Our starting design was a 65-residue minibinder that laid two helices against a bacterial molybdopterin synthase catalytic subunit.

The target: MTIKICDVAFEPFSEIQTFQNALALNGKFGATSIFIGTMRDFNDGDDVQAMMLEHYDGMTQKQLTKMVTTTKSKWQILDFLIVHRIGEILPNEPIVLVAVWSAHRNEAFEACRYLMEELKANAPFWKLEKLATNQNRWVSKF

The starting binder: SLEEEKSELEDALYELEIKAMKARDKAAKIARKRGNKEAEKALNDLGTIMLAGFKAGYKAIDNMQ

In silico complex, binder last:
């Protein structure tokens, strides 16, 4: 299980391949479910030039760990990868990667969906949008 | 133990943070819908103040002996 917080751009497909190659699960997983969240150049009818994600590092790790622990109590999961970007993010840059490996597809789909919904609802990231009008705007993660 | 007490305080502060973020966001959406630029700016400034405050709170808990 790995939770990574990145303050620079990351490459989701490279992260998935590297993590999978390091797994000692050859022959054991039959499903991988992947979600990639990407920065859009618009929100609420406005053009968005950049986004700043702020957090308190220790609390972020605590909350993400709790979410994963709960997910593992609900489904038979072989392993997880979570990569979350922080800092300044530009359009088309990945914000979040969630990947789940399991023996069967139902667990992969359900655990990945659940984890993404929990991240959206309960991850302690503050989002500041930089708009094309040179205005900055805090936005809800809800 | 001290570790357990810190964890309980962190959980309480986190619950407050989530509620505060929701309240501010709801107020900001209403201000934007009504075109109230003064309220929008004040609520945006509030977001900045709240973030700094919650970070300070977590740091204080982490530093407890």
């Amino acid at each position: 299980m790995t939770i990574k917080i990145c303050d620079v751009a990351f490459e989701p497909f490279s992260e998935i391949q590297t993590f999978q190659n390091a797994l000692a699960l050859n022959g054991k997983f039959g499903a991988t479910s992947i979600f990639i969240g990407t920065m859009r150049d618009f929100n609420d009818g406005d053009d968005v030039q950049a986004m700043m994600l702020e957090h308190y590092d220790g609390m972020t790790q605590k909350q993400l760990t709790k979410m994963v622990t709960t997910t593992k109590s609900k489904w038979q999961i072989l392993d997880f990868l979570i990569v979350h970007r922080i800092g300044e993010i530009l359009p088309n840059e990945p914000i979040v990667l969630v990947a789940v490996w399991s023996a069967h597809r139902n667990e992969a789909f359900e655990a990945c969906r659940y984890l993404m919904e929990e991240l959206k609802a309960n991850a302690p990231f503050w989002k500041l949008e930089k708009l094309a009008t040179n205005q900055n705007r805090w936005v809800s993660k809800f | 133990s001290l570790e357990e007490e810190k964890s309980e305080l962190e959980d309480a502060l986190y619950e407050l943070e989530i509620k505060a973020m929701k309240a501010r966001d709801k107020a900001a959406k209403i201000a934007r819908k009504r075109g109230n630029k003064e309220a929008e700016k004040a609520l945006n400034d509030l977001g900045t103040i709240m973030l700094a405050g919650f970070k300070a709170g977590y740091k204080a808990i982490d530093n407890m002996q």

Every structure and outcome here came from prediction, with nothing measured in a lab.

On the binder's first helix, Glu10 and Asp11 paired with target Lys62, and Tyr14 lay against target Met59, Gln63 and Pro124. Farther along, Met21 and Asp25 met the target's C-terminal tail. On the second helix, Asn44 and Thr48 hydrogen-bonded to target Trp138, Leu51 touched both target Trp126 and Trp138, and Lys55, Tyr58 and Asp62 gathered around target Tyr56. Each mutant was made from the best design so far, which I'll call the template.

## Mutant 1: D25S

In the predictions, D25S appeared to boost binding. Binder Asp25 had touched and hydrogen-bonded to target Ser140. Serine still rested there, but also met target Lys141 and hydrogen-bonded to its backbone. A smaller, uncharged side chain may have let the tail settle more comfortably. This mutant became the template.

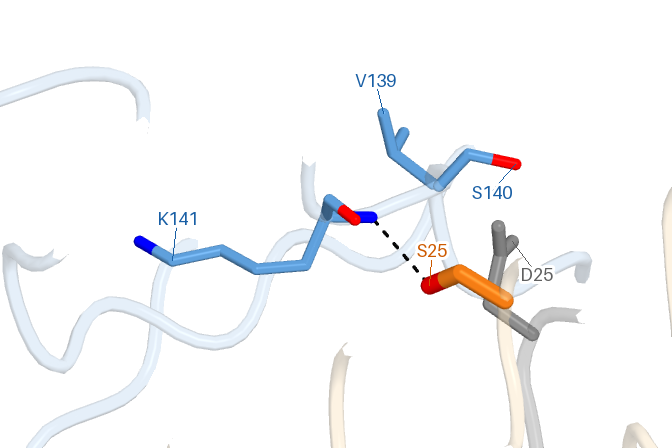
D25S, with the old side chain in gray, the new one in orange, and target Val139, Ser140 and Lys141 in blue. These views use one predicted model apiece and draw its polar contacts as dashes; some don't hold up in repeat predictions, and the text doesn't count them.

## Mutant 2: G47I

Compared with the template, the binder carrying G47I showed a predicted loss of affinity. Binder Gly47 had only grazed target Trp126 and Trp138. Isoleucine pressed against Trp138, but binder Asn44 lost its backbone's hydrogen bond to that residue, and binder Ser25 let go of target Lys141. The added bulk probably displaced the tail, and glycine stayed.

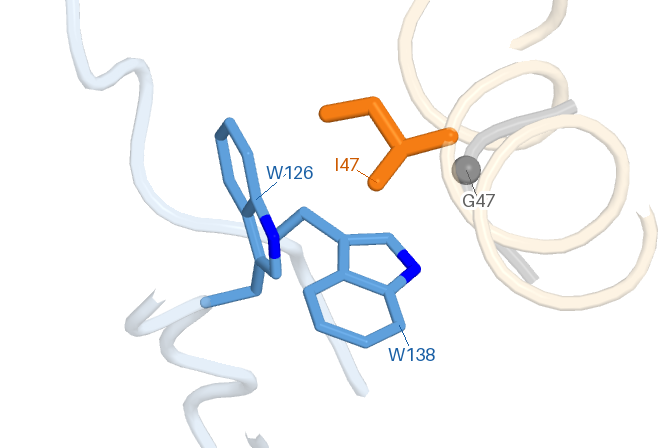
G47I beside target Trp126 and Trp138.

## Mutant 3: N44F+K59Y

Binding was modelled for N44F+K59Y, and the pair hurt it. Binder Asn44 had hydrogen-bonded to the backbone of target Asn136 and Trp138. Phenylalanine traded those side-chain bonds for packing against target Leu128 and Asn136 through Trp138. Binder position 59 skimmed target Tyr56 before and after. The lost bonds were a plausible cause, though neither swap was tested alone, and neither was kept.

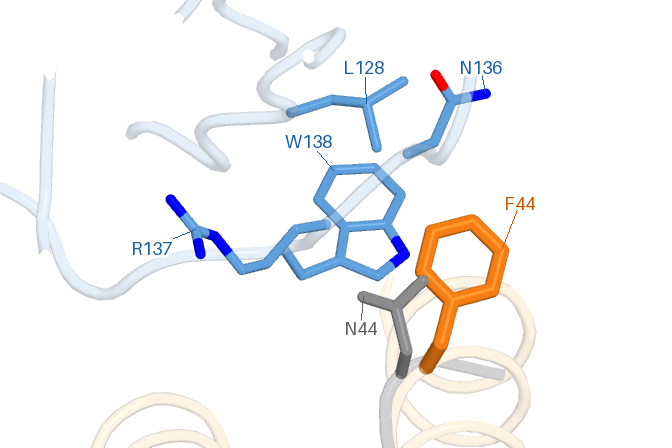
N44F among target Leu128, Asn136, Arg137 and Trp138.

## Mutant 4: K59R

Against the target, K59R made for an essentially unchanged binder in the predictions. Lysine and arginine at binder position 59 both only brushed target Tyr56. Keeping a positive charge at the rim seemed to disturb little, and the template kept lysine.

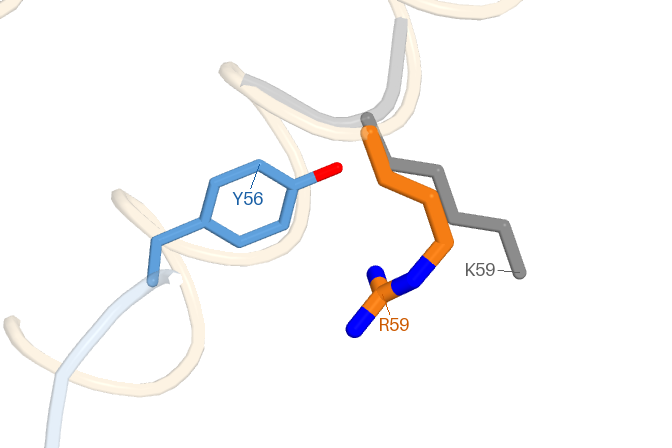
K59R near target Tyr56.

## Mutant 5: R24V

As computed, R24V appeared to compromise binding. Binder Arg24 had reached the backbone of target Trp138 with a hydrogen bond, whereas valine found no lasting partner. Binder Met21 and Ser25 picked up contact with that tryptophan, but Ser25 lost target Lys141. Valine probably lacked the reach and polarity to hold the tail in place, so arginine remained.

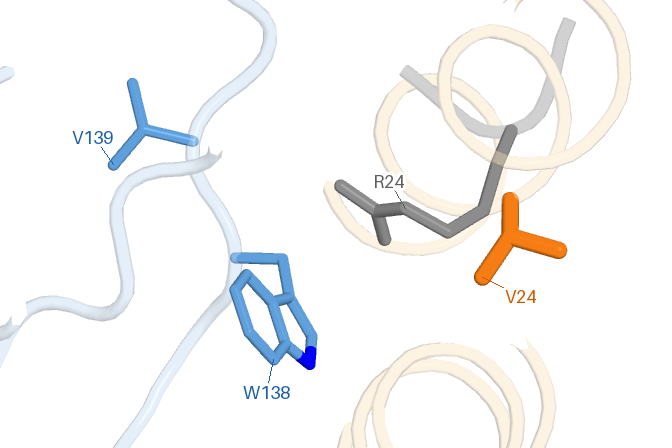
R24V with target Trp138 and Val139.

## Mutant 6: G47E

Relative to the template, the binder carrying G47E showed a large loss of predicted affinity. Binder Gly47 had sat close to target Trp126 and Trp138; with glutamate, the complex could not be placed reliably, leaving no contacts to interpret. Together with isoleucine, this suggested a shortage of room, perhaps compounded by burying a charge. The swap was dropped.

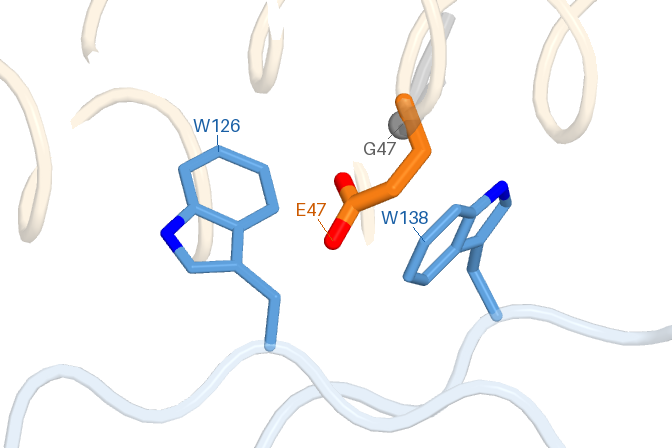
G47E alongside target Trp126 and Trp138.

## Mutant 7: I18F+K22D

Next came I18F+K22D, which hurt predicted binding. Binder Ile18 had touched target Asn122, and phenylalanine added target Trp126, Lys141 and Phe142. Binder Lys22 had hydrogen-bonded to target Asn122 and touched Lys141, while aspartate only leaned on target Phe142. Binder Ser25 also lost target Lys141. The broader aromatic contact apparently did not offset the losses, but I can't separate the swaps. Both were discarded.

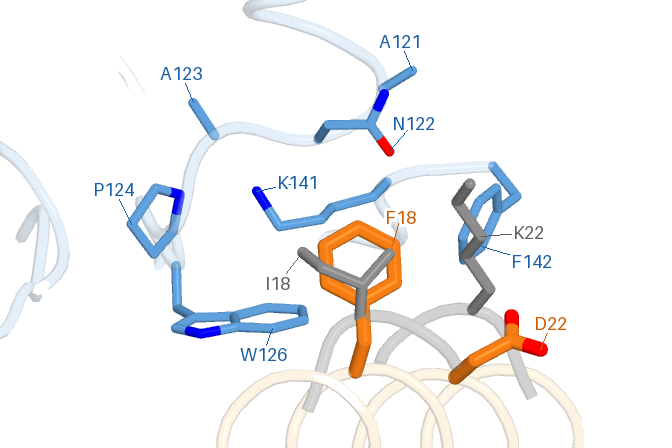
I18F+K22D amid target residues including Asn122, Trp126, Lys141 and Phe142.

## Mutant 8: M21H

M21H made for a binder predicted to be about as good as the template. Binder Met21 had lain against target Trp126 and Lys141, and histidine kept only the tryptophan. Binder Ser25 lost target Lys141 too, while binder Arg32 gained a salt bridge to target Asp44. These changes may have cancelled out, and methionine stayed.

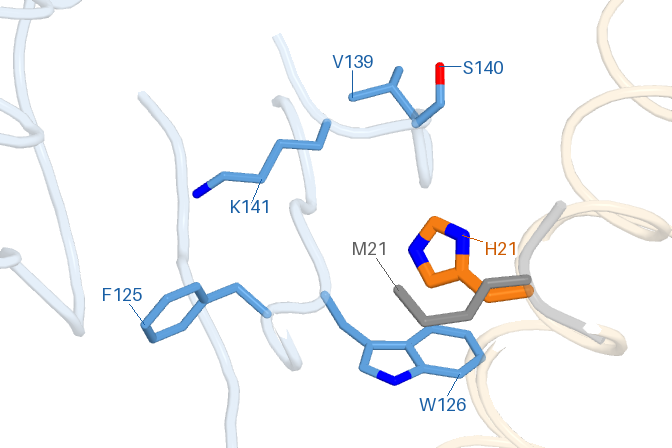
M21H with target Phe125, Trp126 and Val139 through Lys141.

## Mutant 9: Y14N

According to the modelling, Y14N appeared to strengthen binding. Binder Tyr14 had covered target Met59, Gln63 and Pro124 and hydrogen-bonded to the backbone of target Asn122. Asparagine kept only Met59 and Gln63, adding a hydrogen bond to the latter. Elsewhere, binder Lys22 bonded to the backbone of target Ala121, and binder Ser25 reached target Phe142. Those gains may have outweighed losing the ring. Asn14 entered the template.

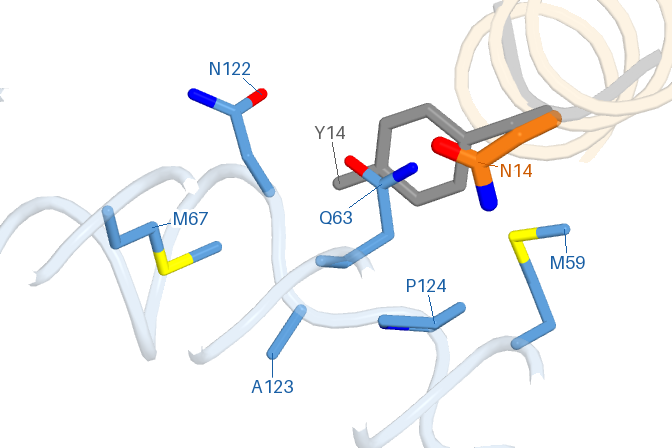
Y14N facing target residues including Met59, Gln63, Asn122 and Pro124.

## Mutant 10: K59E

Set against this new template, the binder carrying K59E showed lower predicted affinity. Glutamate, like lysine, scarcely met target Tyr56, so the local contacts did not explain the result. Farther away, binder Lys22 lost its bond to target Ala121. The binder kept Lys59.

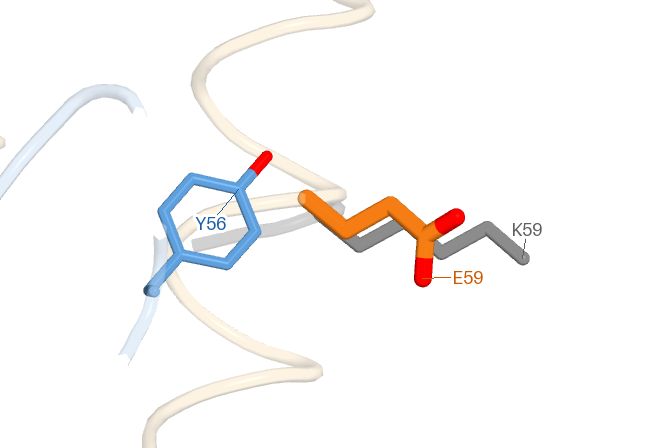
K59E next to target Tyr56.

## Mutant 11: K55M

Binding was computed for K55M, and the swap helped. Binder Lys55 had formed a salt bridge with target Glu54 and rested on target Tyr56. Methionine gave up the bridge and nestled against target His55 and Tyr56. Exposed salt bridges often contribute little because water competes for both charges, so a flexible nonpolar chain may have suited these rings better. Binder Lys22 again lost target Ala121, suggesting that bond was dispensable. Met55 was carried forward.

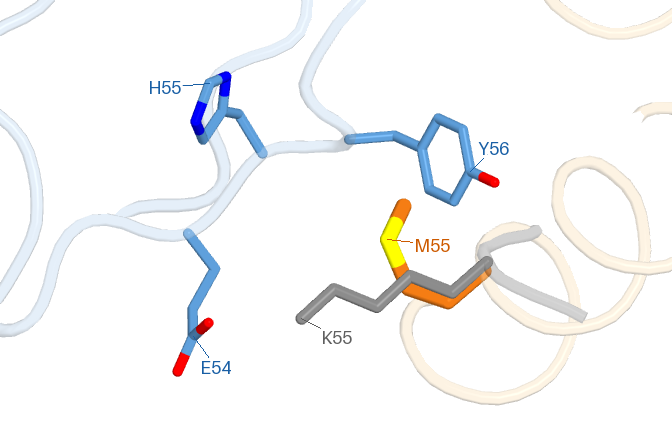
K55M beside target Glu54, His55 and Tyr56.

## Mutant 12: R24Q

Against the target, R24Q made for a far worse binder by prediction. In this template, binder Arg24 only skirted target Trp138 and Val139, and glutamine likewise just grazed Trp138. That small difference hardly explained the drop. Despite some gains elsewhere, binder Met21 and Ser25 lost interactions with target Lys141, and binder Lys22 with target Asn122, so arginine may have mattered indirectly. It was retained.

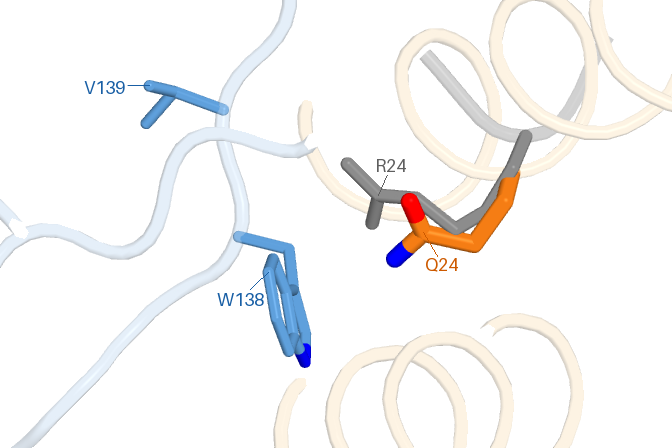
R24Q near target Trp138 and Val139.

## Mutant 13: T48I

In the calculations, T48I appeared to compromise binding severely. Binder Thr48 had hydrogen-bonded to target Trp138, while isoleucine made no persistent contact. Both side chains branch near the backbone, but only threonine carries a hydroxyl, and that group was probably what the site required. Threonine stayed.

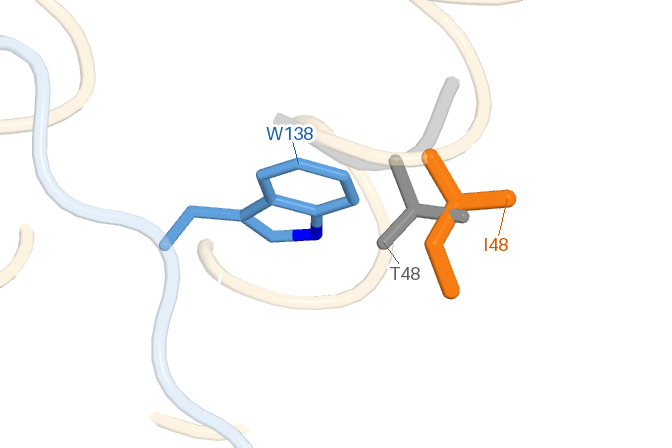
T48I with target Trp138.

## Mutant 14: D62M

Compared with the template, the binder carrying D62M showed a steep fall in expected affinity. Binder Asp62 had both touched and hydrogen-bonded to target Tyr56. Methionine preserved only the touch, and the first helix lost interactions with target Asn122 and Lys141. The tyrosine's hydroxyl likely needed a polar partner, and aspartate remained.

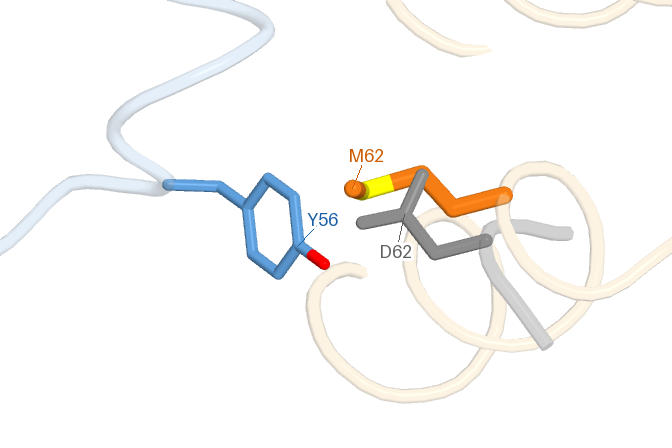
D62M alongside target Tyr56.

## Mutant 15: F54W

Binding was then modelled for F54W, which hurt it badly. Binder Phe54 had made only glancing contact with target Trp126, and tryptophan made nothing stable. Binder Lys22 lost its bond to target Asn122, and binder Ser25 lost target Lys141. Perhaps the larger ring disturbed how the helices fitted together, though the contacts could not establish that. The swap was set aside.

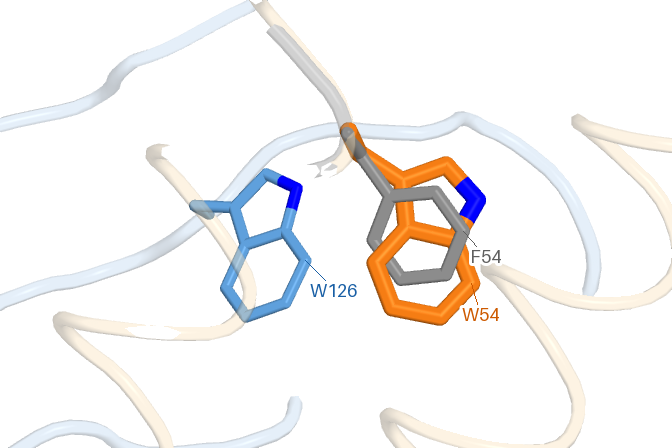
F54W near target Trp126.

## Mutant 16: S7F+K29A

S7F+K29A made for a weaker binder in the predictions. Binder Ser7 had hydrogen-bonded to target Lys62; phenylalanine merely lay against it, and binder Asp11 lost its salt bridge to that lysine. Binder Lys29 had rested on target Phe142, whereas alanine hardly reached target Ser140. Either swap could have been costly, and neither went forward.

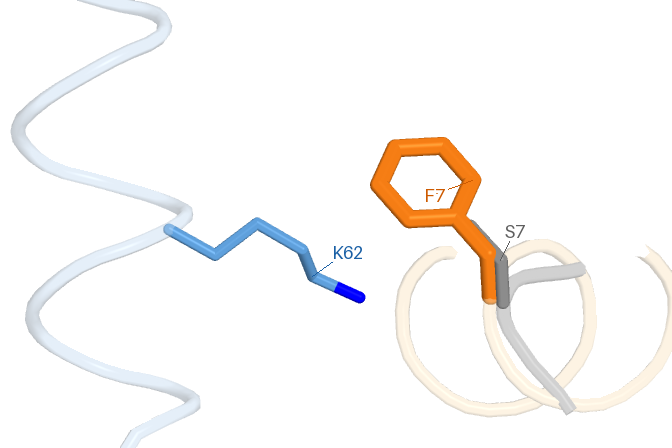
S7F beside target Lys62.

## Mutant 17: S7D+N14Y

As modelled, S7D+N14Y appeared to boost binding. Binder Asp7 kept the backbone hydrogen bond to target Lys62 and replaced serine's side-chain bond with a salt bridge. The restored binder Tyr14 regained target Pro124 and the backbone of Asn122, while binder Asp11 took up hydrogen bonding to target Gln63. Since removing this tyrosine had helped earlier, the new charge pair was a tempting explanation, but the template had changed and S7D was never isolated. Both swaps were kept.

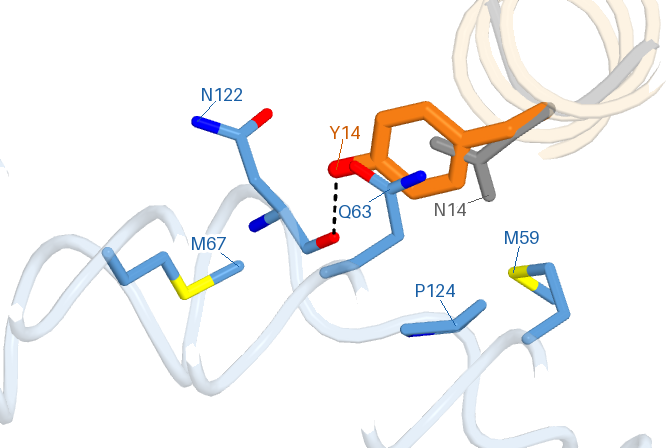
N14Y with target Met59, Gln63, Met67, Asn122 and Pro124.

## Mutant 18: G47E

Against the updated template, the binder carrying G47E again showed a large predicted loss of affinity. Where binder Gly47 had lightly met target Trp126 and Trp138, glutamate left no trustworthy arrangement of the complex. Improvements elsewhere evidently had not made room for it, and glycine stayed.

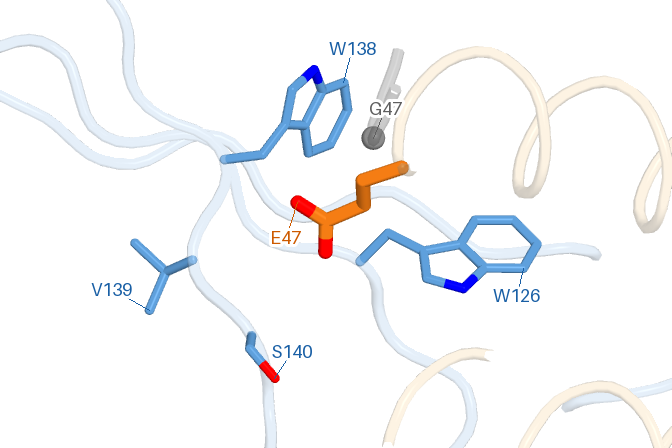
G47E among target Trp126, Trp138, Val139 and Ser140.

## The resulting design

The best design overall: SLEEEKDELEDALYELEIKAMKARSKAAKIARKRGNKEAEKALNDLGTIMLAGFMAGYKAIDNMQ

It differed from the start by S7D+D25S+K55M, with position 14 back at tyrosine. It was predicted to bind far better than the starting design, through a confidently modelled interface.

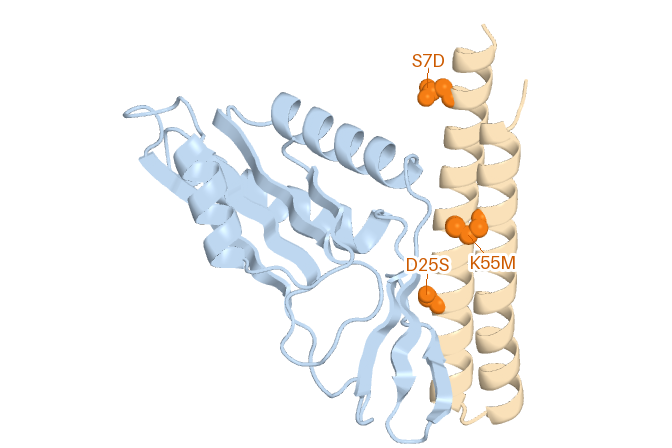
The whole final complex, with the target in pale blue, the binder in pale orange, and side chains that differ from the start as orange spheres.

So what did this target want? On the binder's first helix, the predictions favored a design with acids at positions 7, 10 and 11, facing target Lys62 and Lys66. Position 14 accommodated tyrosine or asparagine against target Met59 and Gln63. Near the target's tail, they favored a small hydroxyl at binder position 25 and arginine at 24, while 21 tolerated methionine or histidine.

On the second helix, they favored hydrogen-bonding Asn44 and Thr48 at target Trp138, with nonpolar Met50 and Leu51 against target Trp126. Target Tyr56 was best served by packing from binder Met55 and Tyr58, together with a polar partner in binder Asp62.

What the predictions disfavored in the binder was bulk or negative charge at Gly47, a larger ring at Phe54, an acid at 59, and shorter replacements for Arg24. More broadly, they warned against trading the hydrogen bonds at target Trp138, Tyr56 and Lys62 for greasy side chains, even where the new group found more surface to touch.